# Substitutions in a nanobody against a tail fiber protein

The target, a tail fiber protein or one domain of it: MAQYDIPLSQVPNQFFTTSLNGVTWAITLETRLNNLYISLSNNNDGDVLLNRICLNRTYLGHGFIFVDIDGNDDPEYTGLGTRYLLIWTDEI

The starting nanobody, numbered sequentially rather than by an antibody scheme: QVQLQESGGGLEQPGGSLRLSCATSGVSLSDAIVGWYRQAPGKQRELVATFNSRGSTDYADFVEGRFTISRDNAKNTVYLQMNGLRPEDTAVYYCHALFWSRRSRRFSAYWGQGTQVTVSS

Here is the predicted structure of the unmutated complex.
């Protein structure tokens, strides 16, 4: 059983790749007005999630969850990686 | 100690309805991501529906509006109303909960024992 904190930058828009339990994921985070959106793809399946709004403690599928560690607010870019963590878990 | 107990499964005809219940104890539903998963023989367990701690719901595409997740916080119970049942809905249905621990900074997952849903022609 593994859980990883995915490192994030505190910027409105970012794209990066990361390896999670042997699978390479491409992650896009985009800010629109006051909301954060995520897109996910991997080398095996291609695009598996497109432009999904990020909400606190809402399962995004494929092991991904955002969490507010200091309150009960939805993620926004100024708190990424410090207050708002993107967690990956294989507990499914 | 967290416990999840499903009930309400059974045998139904195509087009029929079932209501699954998940009684929870040891935690508050308002603190959890709660959901229903299913596993058909020879297949991987797959998400059916979730209810986040803020009350938002999400459904797998194959649900196609036929199932509704709900909860009764006073009874600490989560429901899955299943309408328009099809033979491909045949599976063991599991209640699932994820809890964020601020102390350990980890999610903990809990599963029920499962309830069998069978849809025959």
């Amino acid at each position: 059983m593994a859980q990883y904190d995915i490192p994030l930058s505190q910027v409105p828009n970012q794209f990066f790749t990361t390896s999670l339990n042997g699978v390479t994921w491409a992650i896009t985070l985009e800010t629109r007005l006051n909301n954060l959106y995520i897109s996910l793809s991997n080398n095996n399946d291609g695009d598996v999630l497109l432009n999904r709004i990020c909400l606190n403690r809402t399962y995004l599928g494929h092991g991904f969850i955002f969490v507010d560690i200091d309150g009960n607010d939805d993620p926004e870019y100024t708190g990424l990686g410090t207050r708002y963590l993107l967690i990956w878990t294989d507990e499914i | 100690q967290v416990q999840l107990q499903e009930s309400g499964g059974g045998l139904e005809q195509p087009g029929g309805s079932l209501r699954l219940s998940c009684a929870t104890s040891g935690v508050s539903l308002s603190d959890a991501i709660v959901g229903w998963y299913r596993q058909a023989p020879g297949k991987q367990r797959e998400l059916v529906a979730t209810f986040n701690s803020r009350g938002s719901t999400d459904y797998a595409d194959f649900v196609e509006g036929r199932f509704t997740i709900s909860r009764d916080n006073a009874k600490n119970t989560v429901y899955l109303q299943m309408n328009g049942l099809r033979p491909e809905d045949t599976a063991v249905y599991y209640c699932h909960a994820l809890f964020w621990s601020r102390r350990s900074r980890r999610f903990s997952a809990y599963w029920g024992q499962g309830t069998q849903v069978t849809v025959s022609s």

All structures and binding outcomes here are computational estimates, and none has been measured.

## Round 1: D58→M + W100→I + F107→M

The binder's D58, in CDR2, forms a salt bridge with target R52. In CDR3, W100 covers target V67, I69 and I87, while F107 lies against target I65, V67 and I87 and hydrogen-bonds through its backbone to target Q3.

The variant ranks lower than its parent, the starting design. M58 trades the bridge for contact with target T58, I100 reaches only V67, and M107 loses V67. Weaker charge pairing and thinner hydrophobic coverage could both contribute.

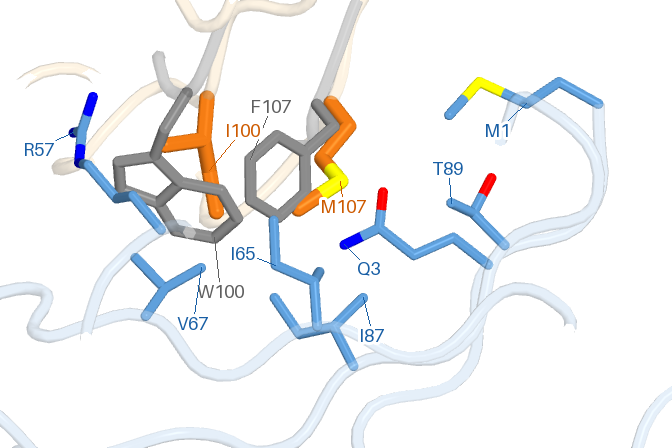
F107→M and W100→I near target I65, V67 and I87, with old side chains gray, new ones orange and target residues blue. In every panel, a dashed line is a polar contact in that particular model; the text goes by what most predictions agree on, which may be fewer bonds.

## Round 2: R54→H + R106→K

R54, in CDR2, pairs with target D74, and R106, in CDR3, rests against target Q3.

The ranking is essentially unchanged, so the parent stays. H54 meets target L55, K106 only grazes Q3, and the binder's N52 and S53 gain hydrogen bonds to the target backbone. The D74 bridge appears replaceable.

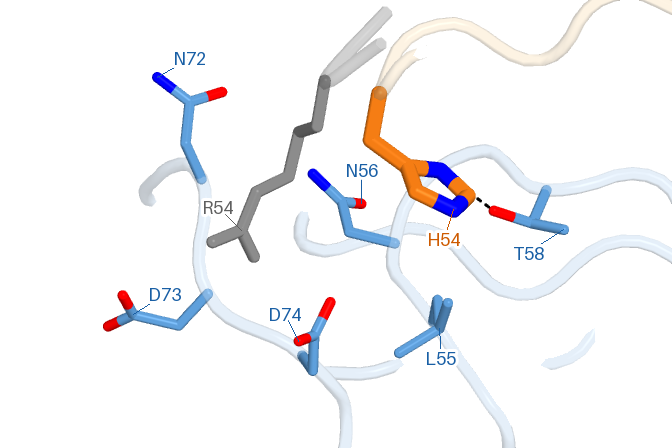
R54→H beside target L55 and D74.

## Round 3: D58→E + R106→N + F107→Y

These replace the binder's partners for target R52 (D58), Q3 (R106) and the hydrophobic strand residues I65, V67 and I87 (F107).

This combination comes out behind in the prediction. E58 and Y107 preserve their contacts, while N106 hardly reaches Q3. That loss may matter, although K106 showed it without an overall penalty; tyrosine's hydroxyl may also suit the nonpolar patch poorly.

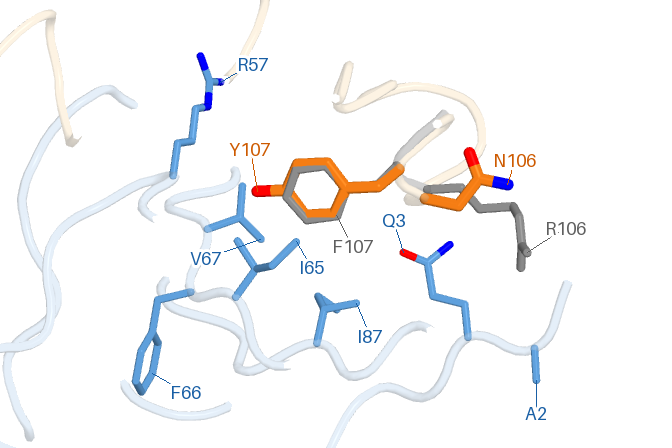
F107→Y and R106→N near target Q3, I65, V67 and I87.

## Round 4: R106→N + F107→P

R106 leans on target Q3, and F107 supplies both a backbone hydrogen bond to Q3 and a ring for the hydrophobic patch.

The pair ranks far lower, and the complex cannot be modelled reliably. N106 also appeared in the milder loss of round 3, so suspicion falls on proline, which has neither a ring of phenylalanine's reach nor a backbone NH.

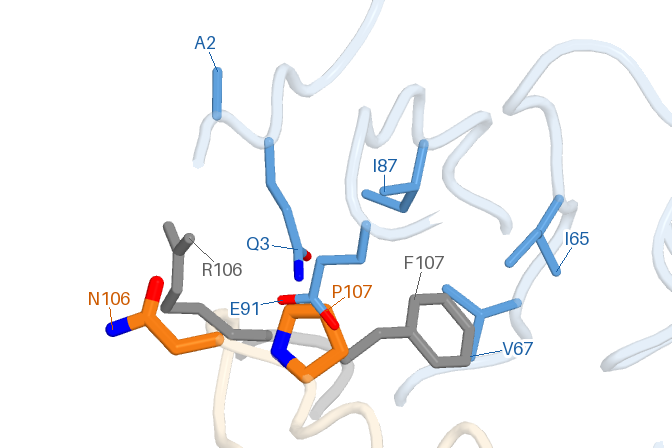
F107→P and R106→N laid onto the parent's pose, near target Q3, I65, V67 and I87.

## Round 5: R54→K + L98→I

R54 bridges to target D74, while L98, in CDR3, only brushes target I65 and E91.

The change is predicted to diminish binding. K54 keeps the bridge and I98 meets target I92, but the binder's I33 loses target I65 and W100 loses target I87. Isoleucine's branching near the backbone may disturb its neighbors.

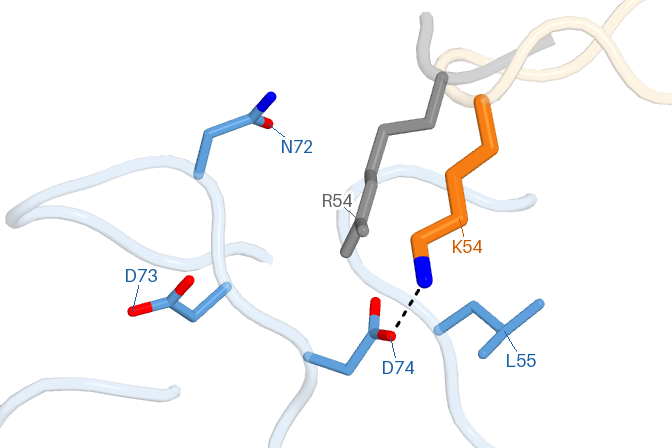
R54→K beside target N72, D73 and D74.

## Round 6: I33→Q + R54→Q + F107→S

I33, in CDR1, sits against target R57 and I65, R54 pairs with target D74, and F107 covers the hydrophobic patch.

The variant falls far behind in the prediction, with no dependable binding geometry. Making two nonpolar contact residues polar is a plausible cause.

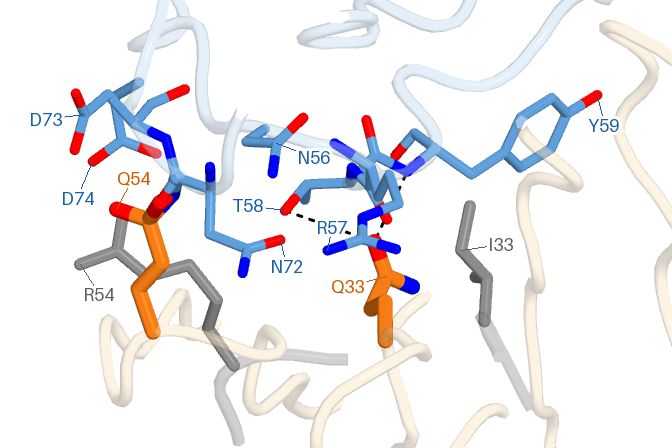
R54→Q and I33→Q near target R57, T58 and D74.

## Round 7: S53→D + R106→F

S53, in CDR2, lightly touches target R57, and R106 contacts target Q3.

This design ranks lower. Yet D53 forms a salt bridge with R57, and F106 reaches target M1 as well as Q3. The contacts do not explain the loss.

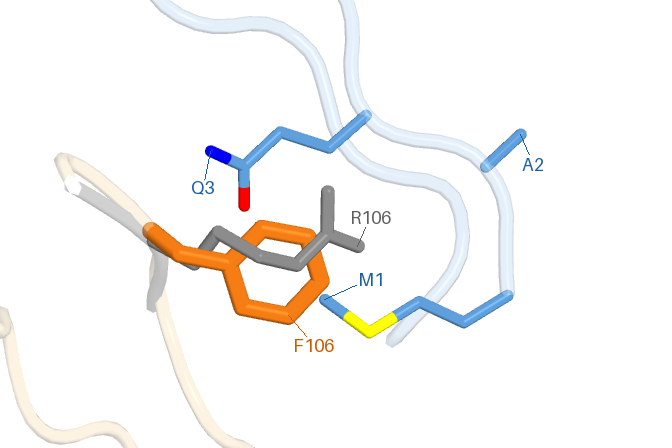
R106→F beside target M1, A2 and Q3.

## Round 8: D58→H + R106→T

D58 pairs with target R52, and R106 lies along target Q3.

Predicted binding weakens. H58 finds no lasting partner and T106 scarcely reaches Q3. Losing the charge pair is a likely contributor, though position 106 may share the cost.

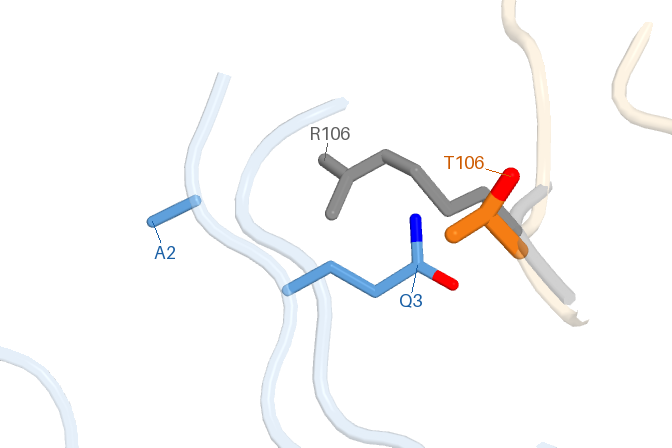
R106→T beside target A2 and Q3.

## Round 9: L98→I + S104→G + A109→Q

Within CDR3, L98 skims target I65 and E91, S104 has no consistent contact, and A109 sits against target E91.

The result ranks far lower, and its placement on the target is uncertain. Glutamine may crowd the space alanine occupies, or glycine may loosen the loop; I98 also featured in round 5's loss.

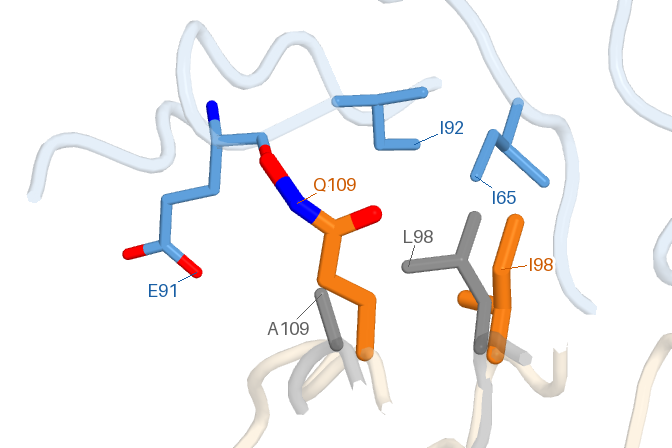
A109→Q and L98→I near target I65, E91 and I92.

## Round 10: D31→E + R54→G

D31, in CDR1, makes no stable contact, while R54 bridges to target D74.

The pair comes out ahead in the prediction and becomes the parent. E31 grazes target R57, and G54 has no steady partner. Nearby, the binder's S53 gains a backbone-to-backbone hydrogen bond with R57, N52 shifts its hydrogen bond from target T58 to the backbone of target Y59, and I33 gains T58.

Glycine may let CDR2 settle along this strand. Similar hydrogen bonds appeared with H54 without a gain, however, so they are probably only part of the explanation.

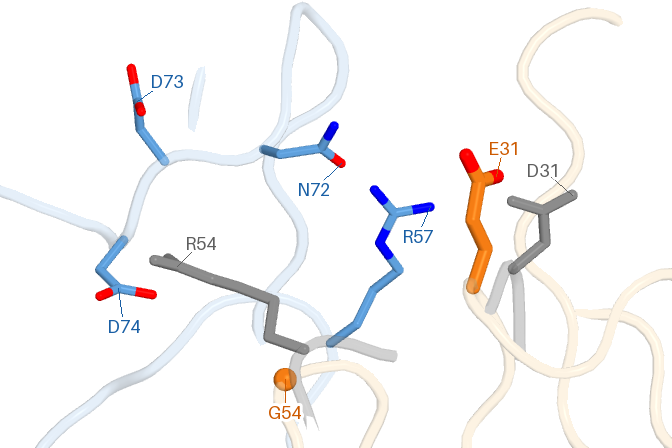
R54→G and D31→E near target R57 and D74.

## Round 11: T50→R + S53→G + F107→R

In CDR2, T50 brushes target Y59 and S53 bonds to the backbone of target R57. F107 covers target I65, V67 and I87.

The variant ranks far below the new parent and yields no trustworthy complex. A charge on the hydrophobic patch is probably costly, though either CDR2 substitution could also interfere.

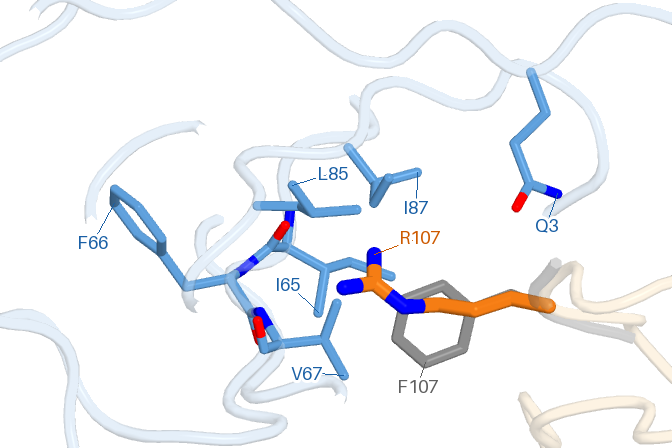
F107→R laid onto the parent's pose, near target I65, V67 and I87.

## Round 12: I33→R + S56→F + R102→F

I33 contacts target R57, T58 and I65, and S56, in CDR2, grazes T58. R102, in CDR3, sits near the like-charged R57.

These are predicted to diminish binding sharply, leaving the arrangement unresolved. Although one positive charge near R57 is removed, R33 could introduce another, and the new rings may fit poorly.

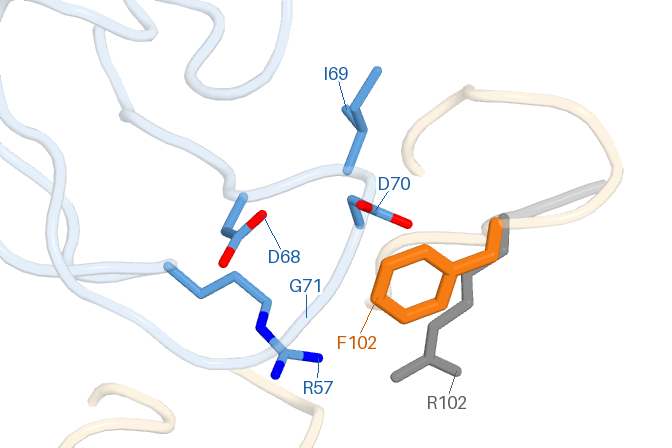
R102→F near target R57, I69 and D70.

## Round 13: E31→D + S56→R

E31 lightly contacts target R57, and S56 does the same with target T58.

The prediction is about level, and the parent is retained. D31 still grazes R57, while R56 lies against target R52, where contact may offset repulsion. Reverting position 31 without an evident penalty hints that G54 mattered more in round 10.

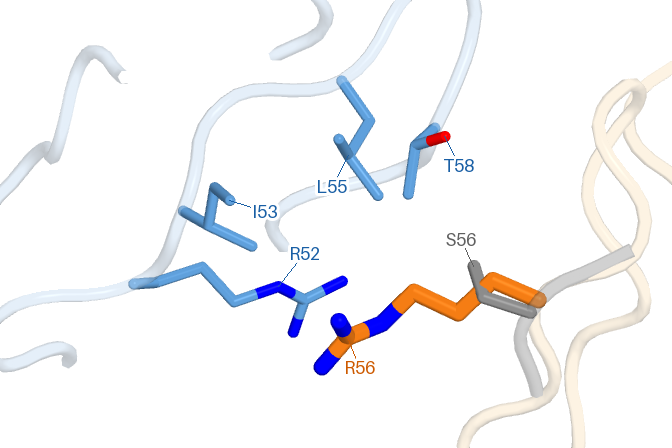
S56→R beside target R52 and T58.

## Round 14: S53→D + F107→G

S53 holds the backbone of target R57, while F107 spans target I65, V67 and I87.

This pair ranks far lower, with no reliable docking. Glycine leaves nothing to cover the patch, a likely cause, although D53 also accompanied round 7's loss.

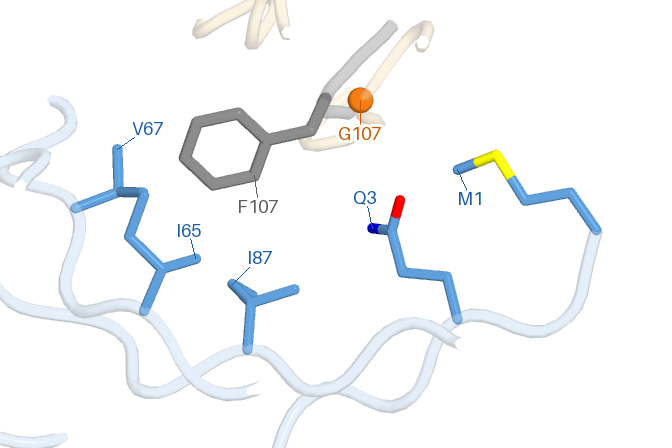
F107→G near target Q3, I65, V67 and I87.

## Round 15: N52→E + S53→T

The binder's N52 touches target T58 and bonds to the backbone of target Y59; S53 bonds to the backbone of target R57.

The variant comes out far behind in the prediction. E52 keeps its hydrogen bond, but T53 loses the backbone pairing. The binder's I33 also leaves T58, and framework W111 leaves target I92. Larger side chains here may displace the binder.

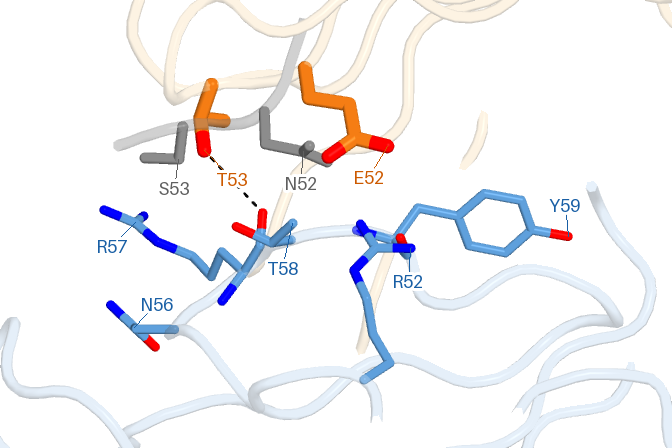
N52→E and S53→T beside target R57, T58 and Y59.

## Round 16: S28→I + S56→D + H96→L

S28, in CDR1, has no regular partner, S56 skims target T58, and H96, in CDR3, rests against target I92.

Together they are predicted to boost binding, and this design becomes the parent. D56 forms a salt bridge with target R52, L96 offers I92 a nonpolar neighbor, and I28 remains without a partner. The binder's L98 takes over target I65 from I33.

Charge pairing and hydrophobic matching could both help, but neither is isolated, and round 13's tolerance of R56 cautions against crediting charge alone.

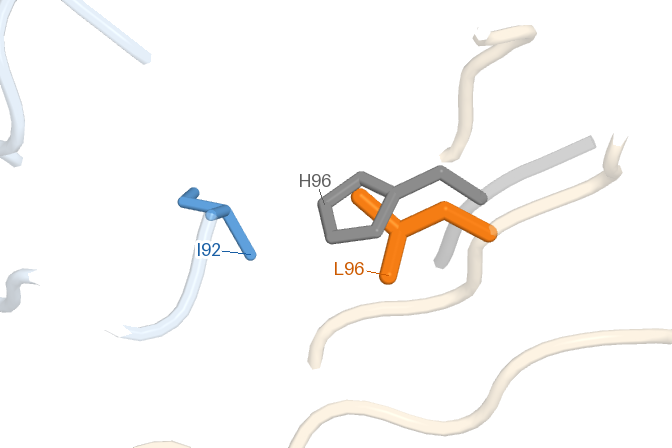
H96→L beside target I92.

## Round 17: I33→L + S53→D

I33 lies against target R57 and T58, and S53 pairs with the R57 backbone.

The design ranks far lower. L33 makes only glancing contacts, and D53 exchanges the backbone bond for a salt bridge with R57. The binder's D56 loses target R52, and N52 loses its bond to target Y59. The new bridge seems to come at the expense of the surrounding fit.

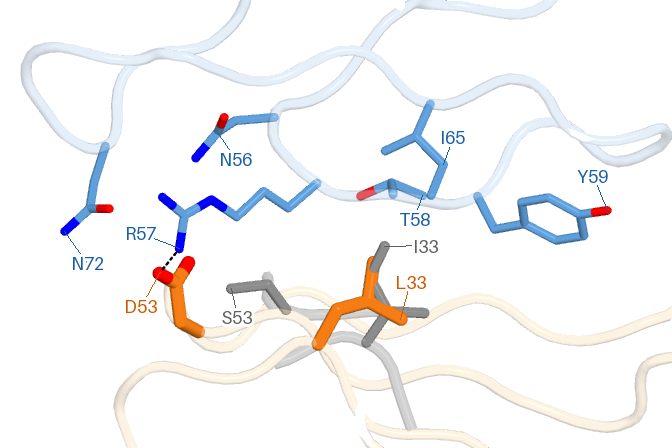
I33→L and S53→D near target R57, T58 and Y59.

## Round 18: S53→D + R102→M + R105→Y

S53 bonds to the backbone of target R57, and R102 to that of target I69. R105, also in CDR3, brushes target I69 and L85.

Predicted binding drops steeply. D53 again bridges to R57, while M102 and Y105 both lie against I69. These contacts apparently cannot replace the lost hydrogen bonds to the target backbone.

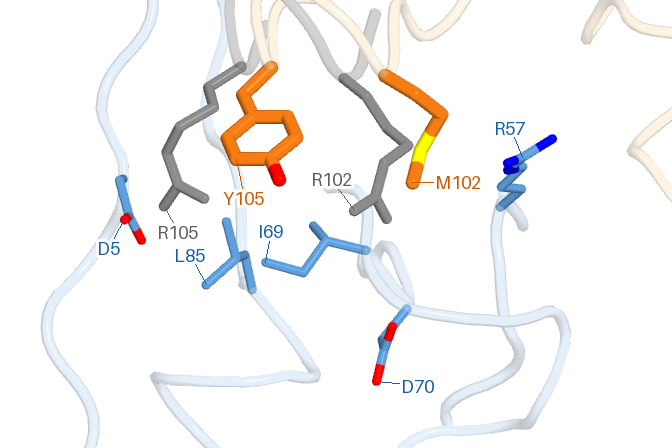
R102→M and R105→Y near target I69, D70 and L85.

## Round 19: W100→L + R102→S

W100 spreads across target V67, I69, L85 and I87, and R102 bonds to the I69 backbone.

The variant ranks far below the parent. L100 only skims target R57 and V67, S102 has no stable contact, and the binder's S53 loses its backbone bond. Both replacements are probably too small to reach their predecessors' partners.

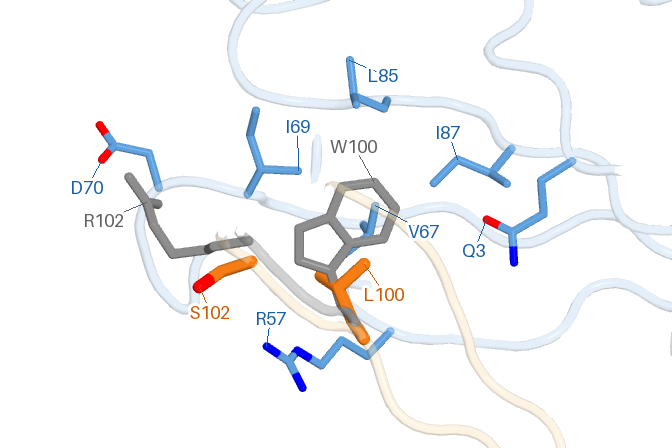
W100→L and R102→S near target V67, I69, L85 and I87.

## What the predictions favor

The best design comes from round 16 and carries S28→I + D31→E + R54→G + S56→D + H96→L. It ranks far higher than the start, with a confidently modelled interface.

Its sequence: QVQLQESGGGLEQPGGSLRLSCATSGVILSEAIVGWYRQAPGKQRELVATFNSGGDTDYADFVEGRFTISRDNAKNTVYLQMNGLRPEDTAVYYCLALFWSRRSRRFSAYWGQGTQVTVSS

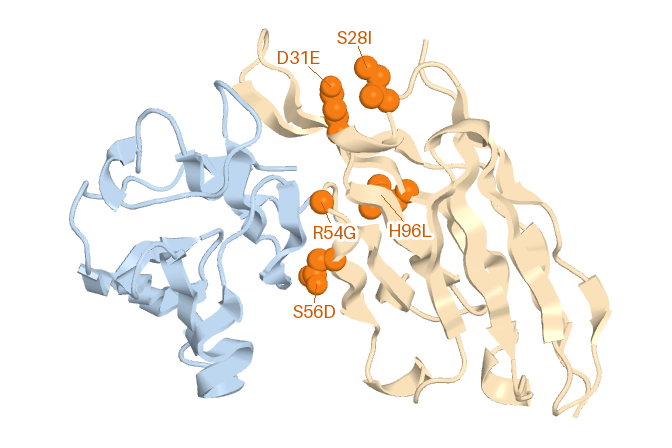
The whole final complex, with the target pale blue, the binder pale orange and side chains that differ from the start as orange spheres.

Because substitutions came in groups, preferences at individual positions remain inferences. The predictions favor large aromatics over target I65, V67, I69, L85 and I87, supplied by the binder's W100 and F107. Every variant replacing either ranks lower. Around them, L96, L98 and W111 give target I92 nonpolar company, small A109 fits against target E91, and R102 reaches the I69 backbone. R106 and the F107 backbone meet target Q3.

Along target R57 to Y59, the predictions favor I33 and compact, polar N52 and S53, with glycine at binder position 54. Acidic D56 and D58 suit target R52.

Avoid shrinking the aromatics, placing polar or charged groups on the hydrophobic patch, or enlarging binder positions 52 and 53. A salt bridge alone is a poor guide: every D53 variant ranks lower, even when it pairs with target R57, while the best design does without the bridge to target D74.